Target, a serine/threonine-protein phosphatase from Aphidomorpha: MDDMSRKSCTDDDIVEGLLGAAGRLCDESRIRTLCVDARRAFLRQPMLLRLQAPIKVVGDLHGQFCDLIRLFDVTGRPPKADFLFLGDFVDRGPQSIEVITLLLALKIRYPENVHLLRGNHECRAVNIRYGFYRECRSRYGLLAGTRLWRAFNRTFDCMPVAAVISGLIFCTHGGLSPDLQHMAQIDRIRRPTTVPRRGMLCDLLWSDPAAVPIQGWRKNVRRNVSYVFGADRVADFLSRFRLQMVVRAHQCVDGGYQYFAGRKLVTVFSAPNYNGYGFPGAIMSVSKHFECTFQLIPIVAATHKRRISVRRTASKKPKLC

Starting binder, a 63-residue minibinder: MKTEPIPSFLKEKAKKKTKADAELEILKIKGKFRFYQFYYENKNGNESFFLARDLKELLKFLK

This is the structural model for those sequences.
């Protein structure tokens, strides 16, 4: 027996490879093993995470791997800081596989410091169409790439969907739901699960604050799914659950973060120059004393060569993601 | 949830803490529950806010 097999954990090798100078990604079989381990890690957690400050809250990344590395340079890395990622790791950008592989490996290595919520793009019906499936197939070939894509989606089907920070801040990818009357409803969602076309789970991942003042709920016409909600719905939610704030992502916003409902809700988006819009990314830092601060992730000059120097007519409406 | 007027002594403490214009909101929630949201610009020029569940916690932060 020569089992000196205190093997370096495969997630340790994956983290080192991706964070090293070369930024190297491992083979498909190792990533599929990581996915199995990540699935088990998510299923050990509830659907509604209860987290403590200090913690950093990160919005959409959308496969912008180099910007994720810059984010860590700006604000620190696990395990020296705690992180809550609000979802949308994949689709749109060029390196979804690196982003999600790194984050799953960090979750497994540092399960008490790294927390990942499901976004609407962590859903097979969405990420088959918006880049992730094509990326997996292109980089690993038709057969291996399809196996890898399926492994990731089986893992996504196990991810938690909401968090409360220190009993003060409700966090989710999208927003609120008219069906959410008791927090226990979130924990009763059985996993693995797809994202249904309607209901509380759908709304948590898909809903948006209304772009114009409204009362109550309206159909989300721009997304053709779920709702937009007025400031009155935010206030009612916070009062009902004795919370102070909602933090969500899901929309690309000018300046990287944007308030709604008199600062009772904030949108955080963490992919700079997303789709060429010329906006920085942002993260929200919550200190142990509940001081909340925003840090910007700047646009790198090479990533916006076509940026018009004049942004006088920058859009006031959040961009759909 | 409704805002309430800000007592002068809290405005003075907030001003001393930040040395800049600051906004304090008192948000009344059902019954006697109040939240204090103190909004200010930190020394790096970034927007910041402090979330306190009661006056004691706010006063400790403003020390």
């Amino acid at each position: 027996m020569d089992d000196m097999s205190r093997k370096s954990c495969t997630d340790d090798d994956i983290v080192e490879g991706l964070l090293g100078a070369a930024g190297r990604l491992c083979d498909e079989s190792r990533i599929r093993t990581l996915c199995v381990d990540a699935r088990r890690a998510f299923l050990r957690q509830p659907m509604l995470l209860r987290l403590q400050a200090p913690i950093k809250v990160v919005g959409d990344l959308h496969g912008q791997f180099c910007d994720l590395i810059r984010l860590f340079d700006v604000t620190g890395r696990p395990p020296k800081a705690d992180f809550l990622f609000l979802g949308d790791f994949v689709d749109r950008g060029p390196q979804s596989i690196e982003v999600i592989t790194l984050l799953l490996a960090l979750k497994i290595r540092y399960p008490e410091n790294v927390h990942l919520l499901r976004g609407n793009h962590e859903c097979r019906a969405v990420n088959i169409r918006y880049g992730f499936y094509r990326e997996c197939r292109s980089r690993y070939g038709l057969l291996a790439g399809t196996r890898l894509w399926r492994a990731f989606n089986r893992t996504f089907d196990c991810m938690p969907v909401a968090a409360v920070i220190s009993g003060l801040i409700f966090c989710t990818h999208g927003g609120l739901s008219p069906d959410l009357q008791h927090m226990a409803q979130i924990d009763r969602i059985r996993r693995p699960t797809t994202v249904p076309r309607r209901g509380m789970l759908c709304d948590l991942l898909w809903s948006d604050p209304a772009a114009v003042p409204i009362q109550g709920w309206r159909k989300n016409v721009r997304r053709n799914v779920s709702y937009v909600f007025g400031a009155d719905r935010v206030a009612d939610f916070l009062s009902r659950f004795r919370l102070q704030m909602v933090v969500r992502a899901h929309q690309c916003v000018d300046g990287g973060y944007q308030y709604f409902a008199g600062r009772k809700l904030v949108t955080v988006f963490s992919a700079p120059n997303y789709n060429g819009y010329g906006f920085p990314g942002a993260i929200m830092s919550v200190s142990k004393h509940f001081e909340c601060t925003f840090q910007l992730i700047p646009i790198v000059a090479a990533t916006h060569k076509r940026r018009i120097s004049v942004r006088r007519t920058a859009s006031k409406k959040p961009k759909l993601c | 949830m409704k805002t309430e007027p800000i007592p002068s002594f809290l405005k003075e403490k907030a001003k001393k803490k930040t040395k800049a214009d600051a906004e304090l909101e008192i948000l009344k929630i059902k019954g006697k529950f109040r939240f204090y949201q103190f909004y200010y610009e930190n020394k790096n020029g970034n927007e910041s806010f402090f979330l306190a569940r009661d006056l004691k916690e706010l006063l400790k932060f403003l020390k």

All structures and binding changes here are computed predictions, and none has been confirmed by measurement.

## Candidate 1

Given I to T at position 29, F to E at 33, Y to W at 39 and E to P at 47, the model expects improved binding. The starting binder has no reliable placement, so there are no earlier contacts to compare. Binder E33 now forms a salt bridge with target R242, and W39 rests against target R263, both suitable partners for arginine. T29 and P47 only graze the target. No mutation can be credited alone, and all four carry forward as the current lead.

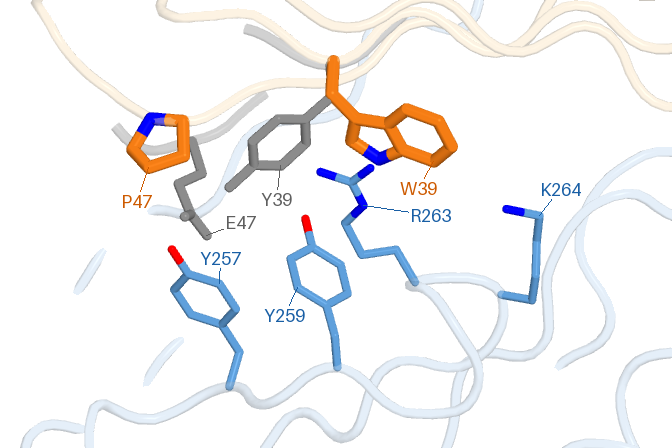
E to P at position 47 and Y to W at 39 near target Y257, Y259, R263 and K264, with old side chains gray, new ones orange and target residues blue. In every panel, a dashed line is a polar contact in that particular model; only those that persist from model to model count as bonds in the text.

## Candidate 2

Predicted binding with M to K at position 1, F to M at 49 and L to P at 51 worsens sharply. In the lead, binder M1 lies against target L238 and S239. F49 and L51, on the binder's third strand, meet hydrophobic target residues including M245 and I169, and make backbone hydrogen bonds with target C292 and F290. The variant cannot be placed reliably, perhaps because proline disrupts that strand pairing.

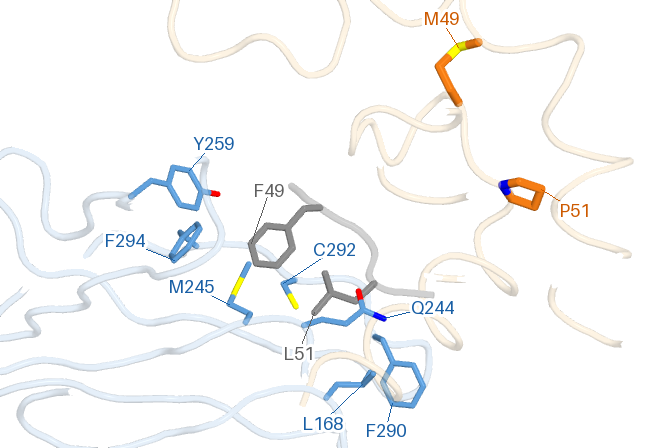
F to M at position 49 and L to P at 51, overlaid on the lead's pose near target M245, F290 and C292.

## Candidate 3

Status of L to Q at position 27 and F to D at 35: predicted affinity diminished versus the current lead. Binder L27 leans on target K264, and F35 on target R242 and Q244. With both made polar, the placement becomes uncertain. This suggests that nonpolar contact with these long side chains matters, though either mutation could be responsible.

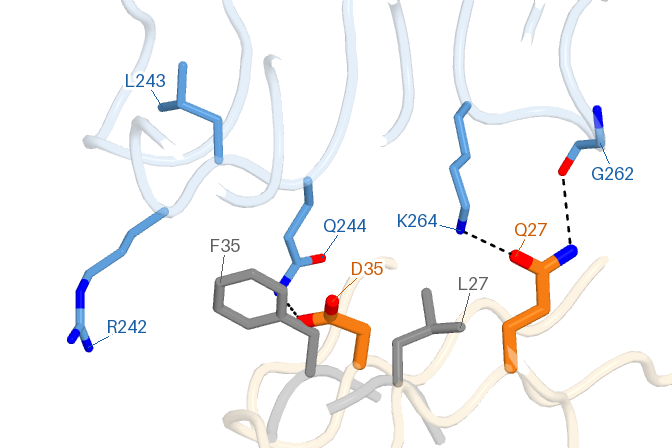
F to D at position 35 and L to Q at 27 near target R242, Q244 and K264.

## Candidate 4

Binding-wise, the variant with E to D at position 25, Y to S at 40 and F to Y at 50 is predicted to be severely impaired. In the lead, binder E25 pairs with target K264, Y40 hydrogen-bonds to target E291, and F50 lies against target H289 and F290. No dependable pose remains. The shorter side chains may fall short of their partners, and the added hydroxyl at 50 may fit poorly.

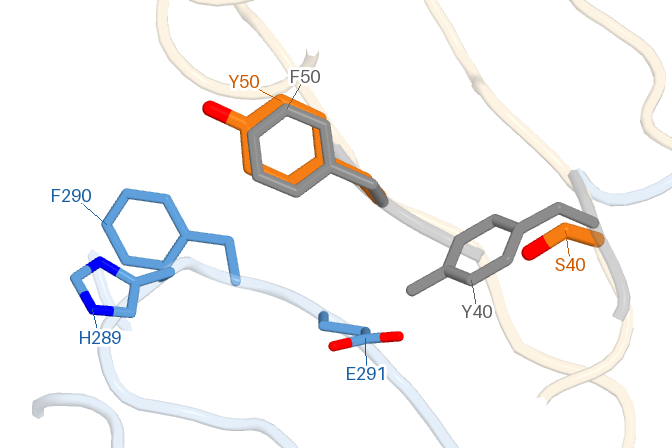
F to Y at position 50 and Y to S at 40 near target H289, F290 and E291.

## Candidate 5

Given M to S at position 1, F to P at 35 and Q to S at 37, the model expects diminished binding. Binder Q37 hydrogen-bonds to target Q244 and K264, a span that serine is probably too short to cover. Proline removes the F35 ring and may distort the second strand. The model cannot settle on a pose, and the lead stands.

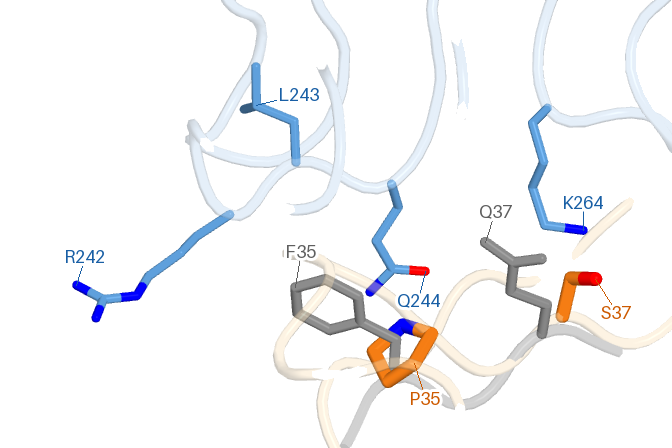
Q to S at position 37 and F to P at 35, overlaid on the lead's pose near target R242, Q244 and K264.

## Candidate 6

Predicted binding with M to A at position 1, F to S at 49 and L to Q at 51 worsens greatly. Binder F49 covers target M245, M284, C292 and F294, while L51 meets target I169 and Q244. The variant has no clear placement, plausibly because both side chains facing this hydrophobic patch turn polar together.

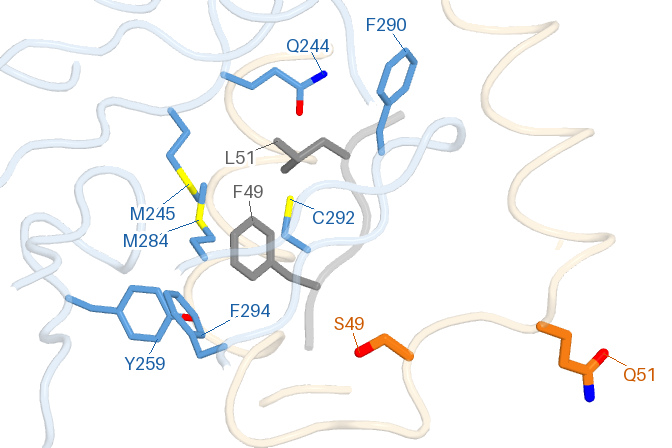
F to S at position 49 and L to Q at 51, overlaid on the lead's pose near target Q244, M245, C292 and F294.

## Candidate 7

Status of K to E at position 30, Q to L at 37 and Y to R at 40: predicted affinity far below the current lead. Binder K30 only brushes target S239, whereas Q37 and Y40 both make hydrogen bonds. Leucine's side chain cannot replace those of Q37. Arginine could in principle pair with target E291, but the pose is too uncertain to tell.

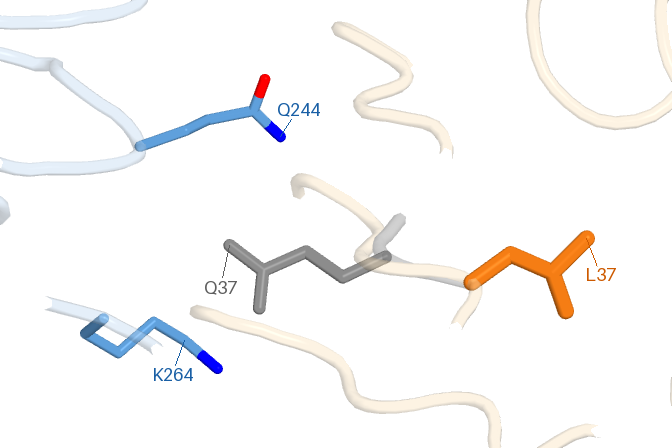
Q to L at position 37 near target Q244 and K264.

## Candidate 8

Binding-wise, the variant with M to Y at position 1, L to Y at 27, L to G at 51 and F to Y at 61 is predicted to be heavily impaired. No reliable pose emerges. Glycine removes the side chain that meets target I169 and may loosen the strand. The tyrosines also add bulk where the lead touches target L238, K264 and E291, so the cause is unresolved.

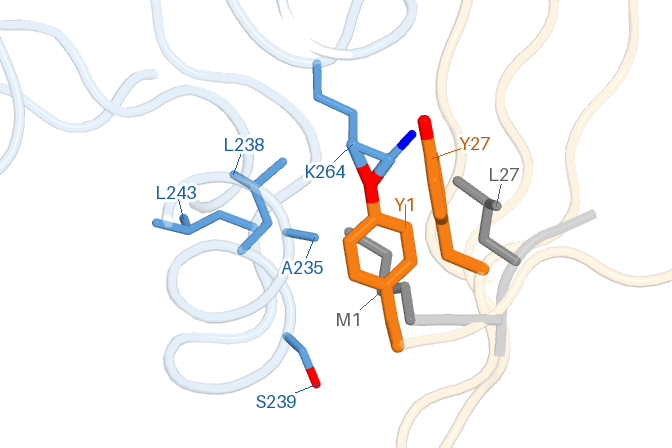
M to Y at position 1 and L to Y at 27 near target L238, S239 and K264.

## Candidate 9

Given F to T at position 49 alone, the model expects diminished binding. Threonine suits a strand but offers much less surface to target M245, M284, C292 and F294, and the placement becomes unreliable. In this lead, the binder appears to depend on the ring's hydrophobic contact.

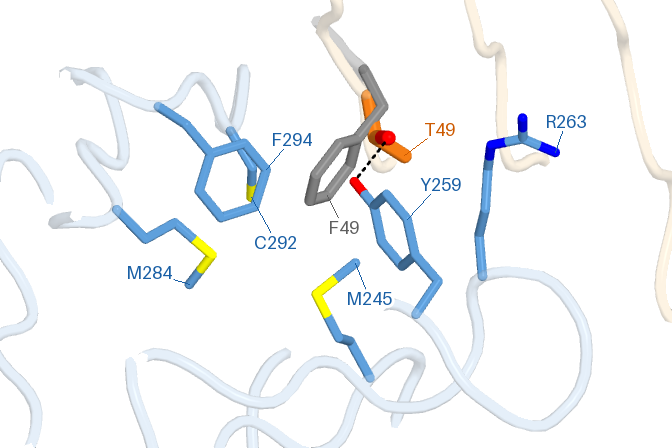
F to T at position 49 near target M245, Y259, M284 and F294.

## Candidate 10

Predicted binding with K to E at position 30 improves. This binder loop residue goes from brushing target S239 to hydrogen-bonding with it through the backbone. Glutamate may help the loop settle beside target R240 and R242, although it shows no salt bridge. The mutation joins the lead, and its benefit suggests that candidate 7 suffered from position 37, position 40 or both.

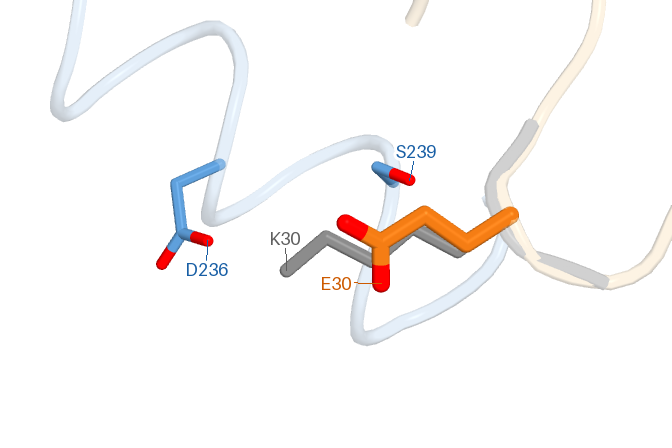
K to E at position 30 near target D236 and S239.

## Candidate 11

Status of F to M at position 35 and P to S at 47: predicted affinity diminished versus the current lead. Binder M35 still meets target L243 and Q244 but loses R242. Position 47 trades a backbone hydrogen bond with target T293 for hydrogen bonds with target Y257 and Y259, and binder Y40 no longer lies against target E291. The new contacts apparently fail to offset the losses.

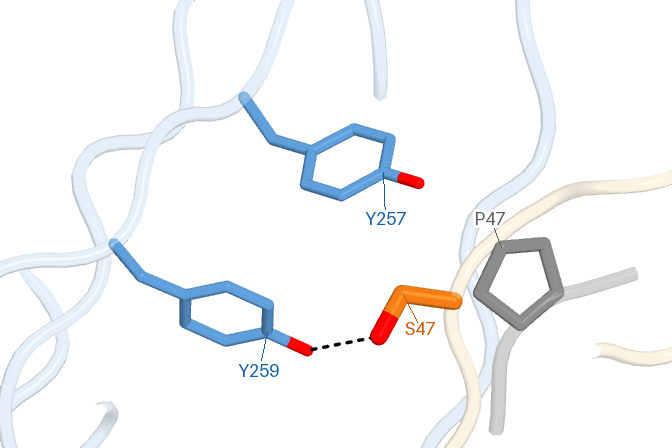
P to S at position 47 near target Y257 and Y259.

## Candidate 12

Binding-wise, the variant with K to P at position 2, E to S at 25 and F to T at 49 is predicted to be improved. Binder P2 gains contact with target A235 and S239 as M1 lets go, and binder residues 27 to 29 settle against target L238 and S239. S25 gives up the salt bridge to target K264. T49 loses much of the ring's hydrophobic contact, but keeps target M245 and the backbone bond to C292, and adds a hydrogen bond to Y259.

All three carry forward. Threonine alone lowered predicted binding in candidate 9, so its effect may depend on context, perhaps on the extra anchoring from P2 and E30.

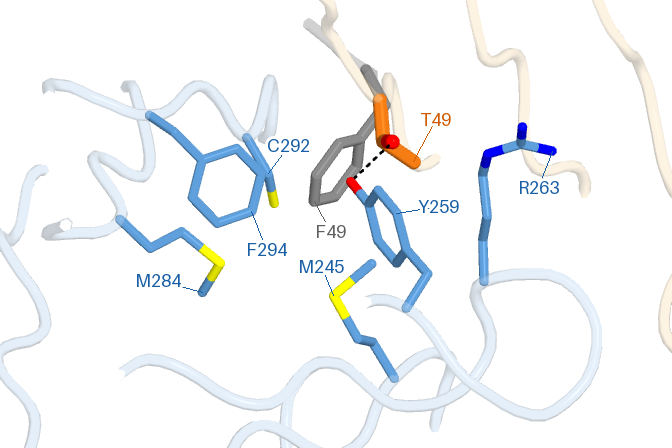
F to T at position 49 near target M245, Y259 and C292.

## Candidate 13

Given T to I at position 3 and S to V at 48, the model expects improved binding. Binder position 3 moves from grazing target K264 to resting on A235, a good match for a nonpolar side chain. V48 loses serine's hydrogen bond to target E291 but lies against both E291 and T293, and its branching may steady the strand. Binder S25 and L27 also engage target K264. Both mutations join the lead.

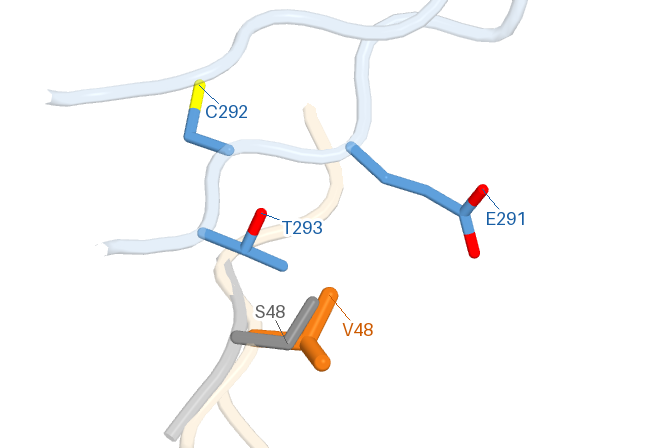
S to V at position 48 near target E291, C292 and T293.

## Candidate 14

Predicted binding with M to S at position 1, S to D at 8 and F to K at 61 improves. On the binder's second helix, K61 forms a salt bridge with target E291, which phenylalanine merely lay against. Positions 1 and 8 have no lasting target contact before or after. Binder Q37 regains its hydrogen bond to the target Q244 backbone. The charge pair is a likely contributor, though it is not tested alone, and all three carry forward.

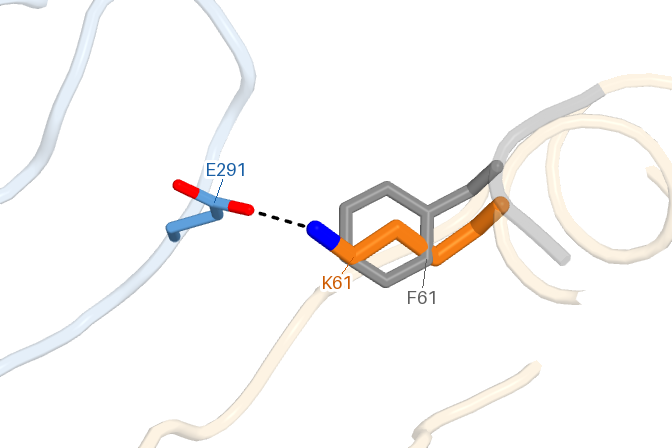
F to K at position 61 near target E291.

## Candidate 15

Status of R to I at position 34: predicted affinity diminished versus the current lead. Neither side chain on the binder's second strand makes lasting contact with the target, so the contacts do not explain the result. The lead is unchanged.

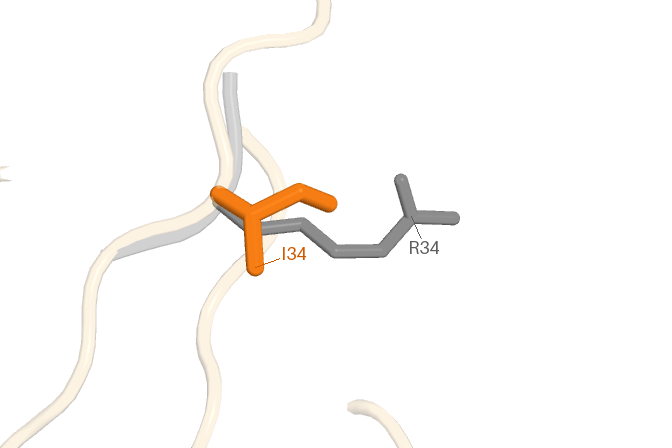
R to I at position 34, with no target residue close enough to draw.

## Final design and the target's preferences

Candidate 14 is the best overall, with a confidently modelled interface and far better predicted binding than the start.

Final sequence: SPIEPIPDFLKEKAKKKTKADAELSILKTEGKERFYQFWYENKNGNPVTFLARDLKELLKKLK

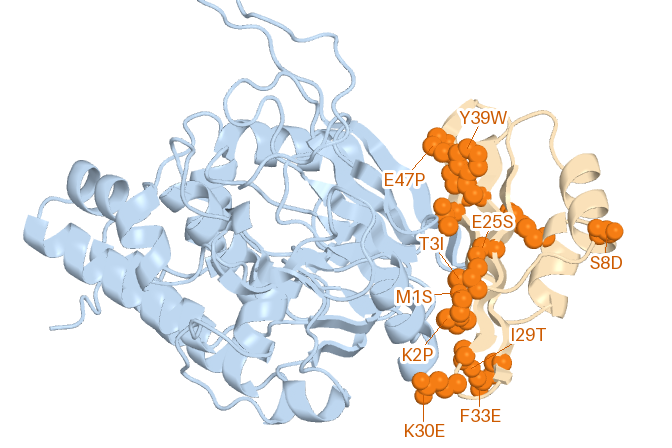
The whole final complex, with the target pale blue, the binder pale orange and side chains that differ from the start as orange spheres.

The predictions favor a binder strand that pairs with target F290 and C292 through positions 51 and 49. Position 51 suits a hydrophobic side chain such as leucine, facing target I169. Position 49 suits phenylalanine, or threonine reaching target Y259 in the later designs, with valine beside it at 48.

On the second strand, the predictions favor aromatic rings at 35 and 39 against target R242 and R263, and glutamine at 37 to hydrogen-bond around target Q244 and K264. Charges are best matched: binder E33 with target R242, E23 with R263, and K61 with E291, which also takes a hydrogen bond from binder Y40. The target helix from A235 to R240 suits nonpolar side chains at binder positions 2, 3 and 27, and backbone hydrogen bonds from K28 and E30.

The predictions disfavor proline at 35 or 51, polar residues or glycine at 51, and replacing F35, Q37 or Y40, although these changes were only tried alongside others. They also favor keeping binder R34, despite its lack of steady target contact.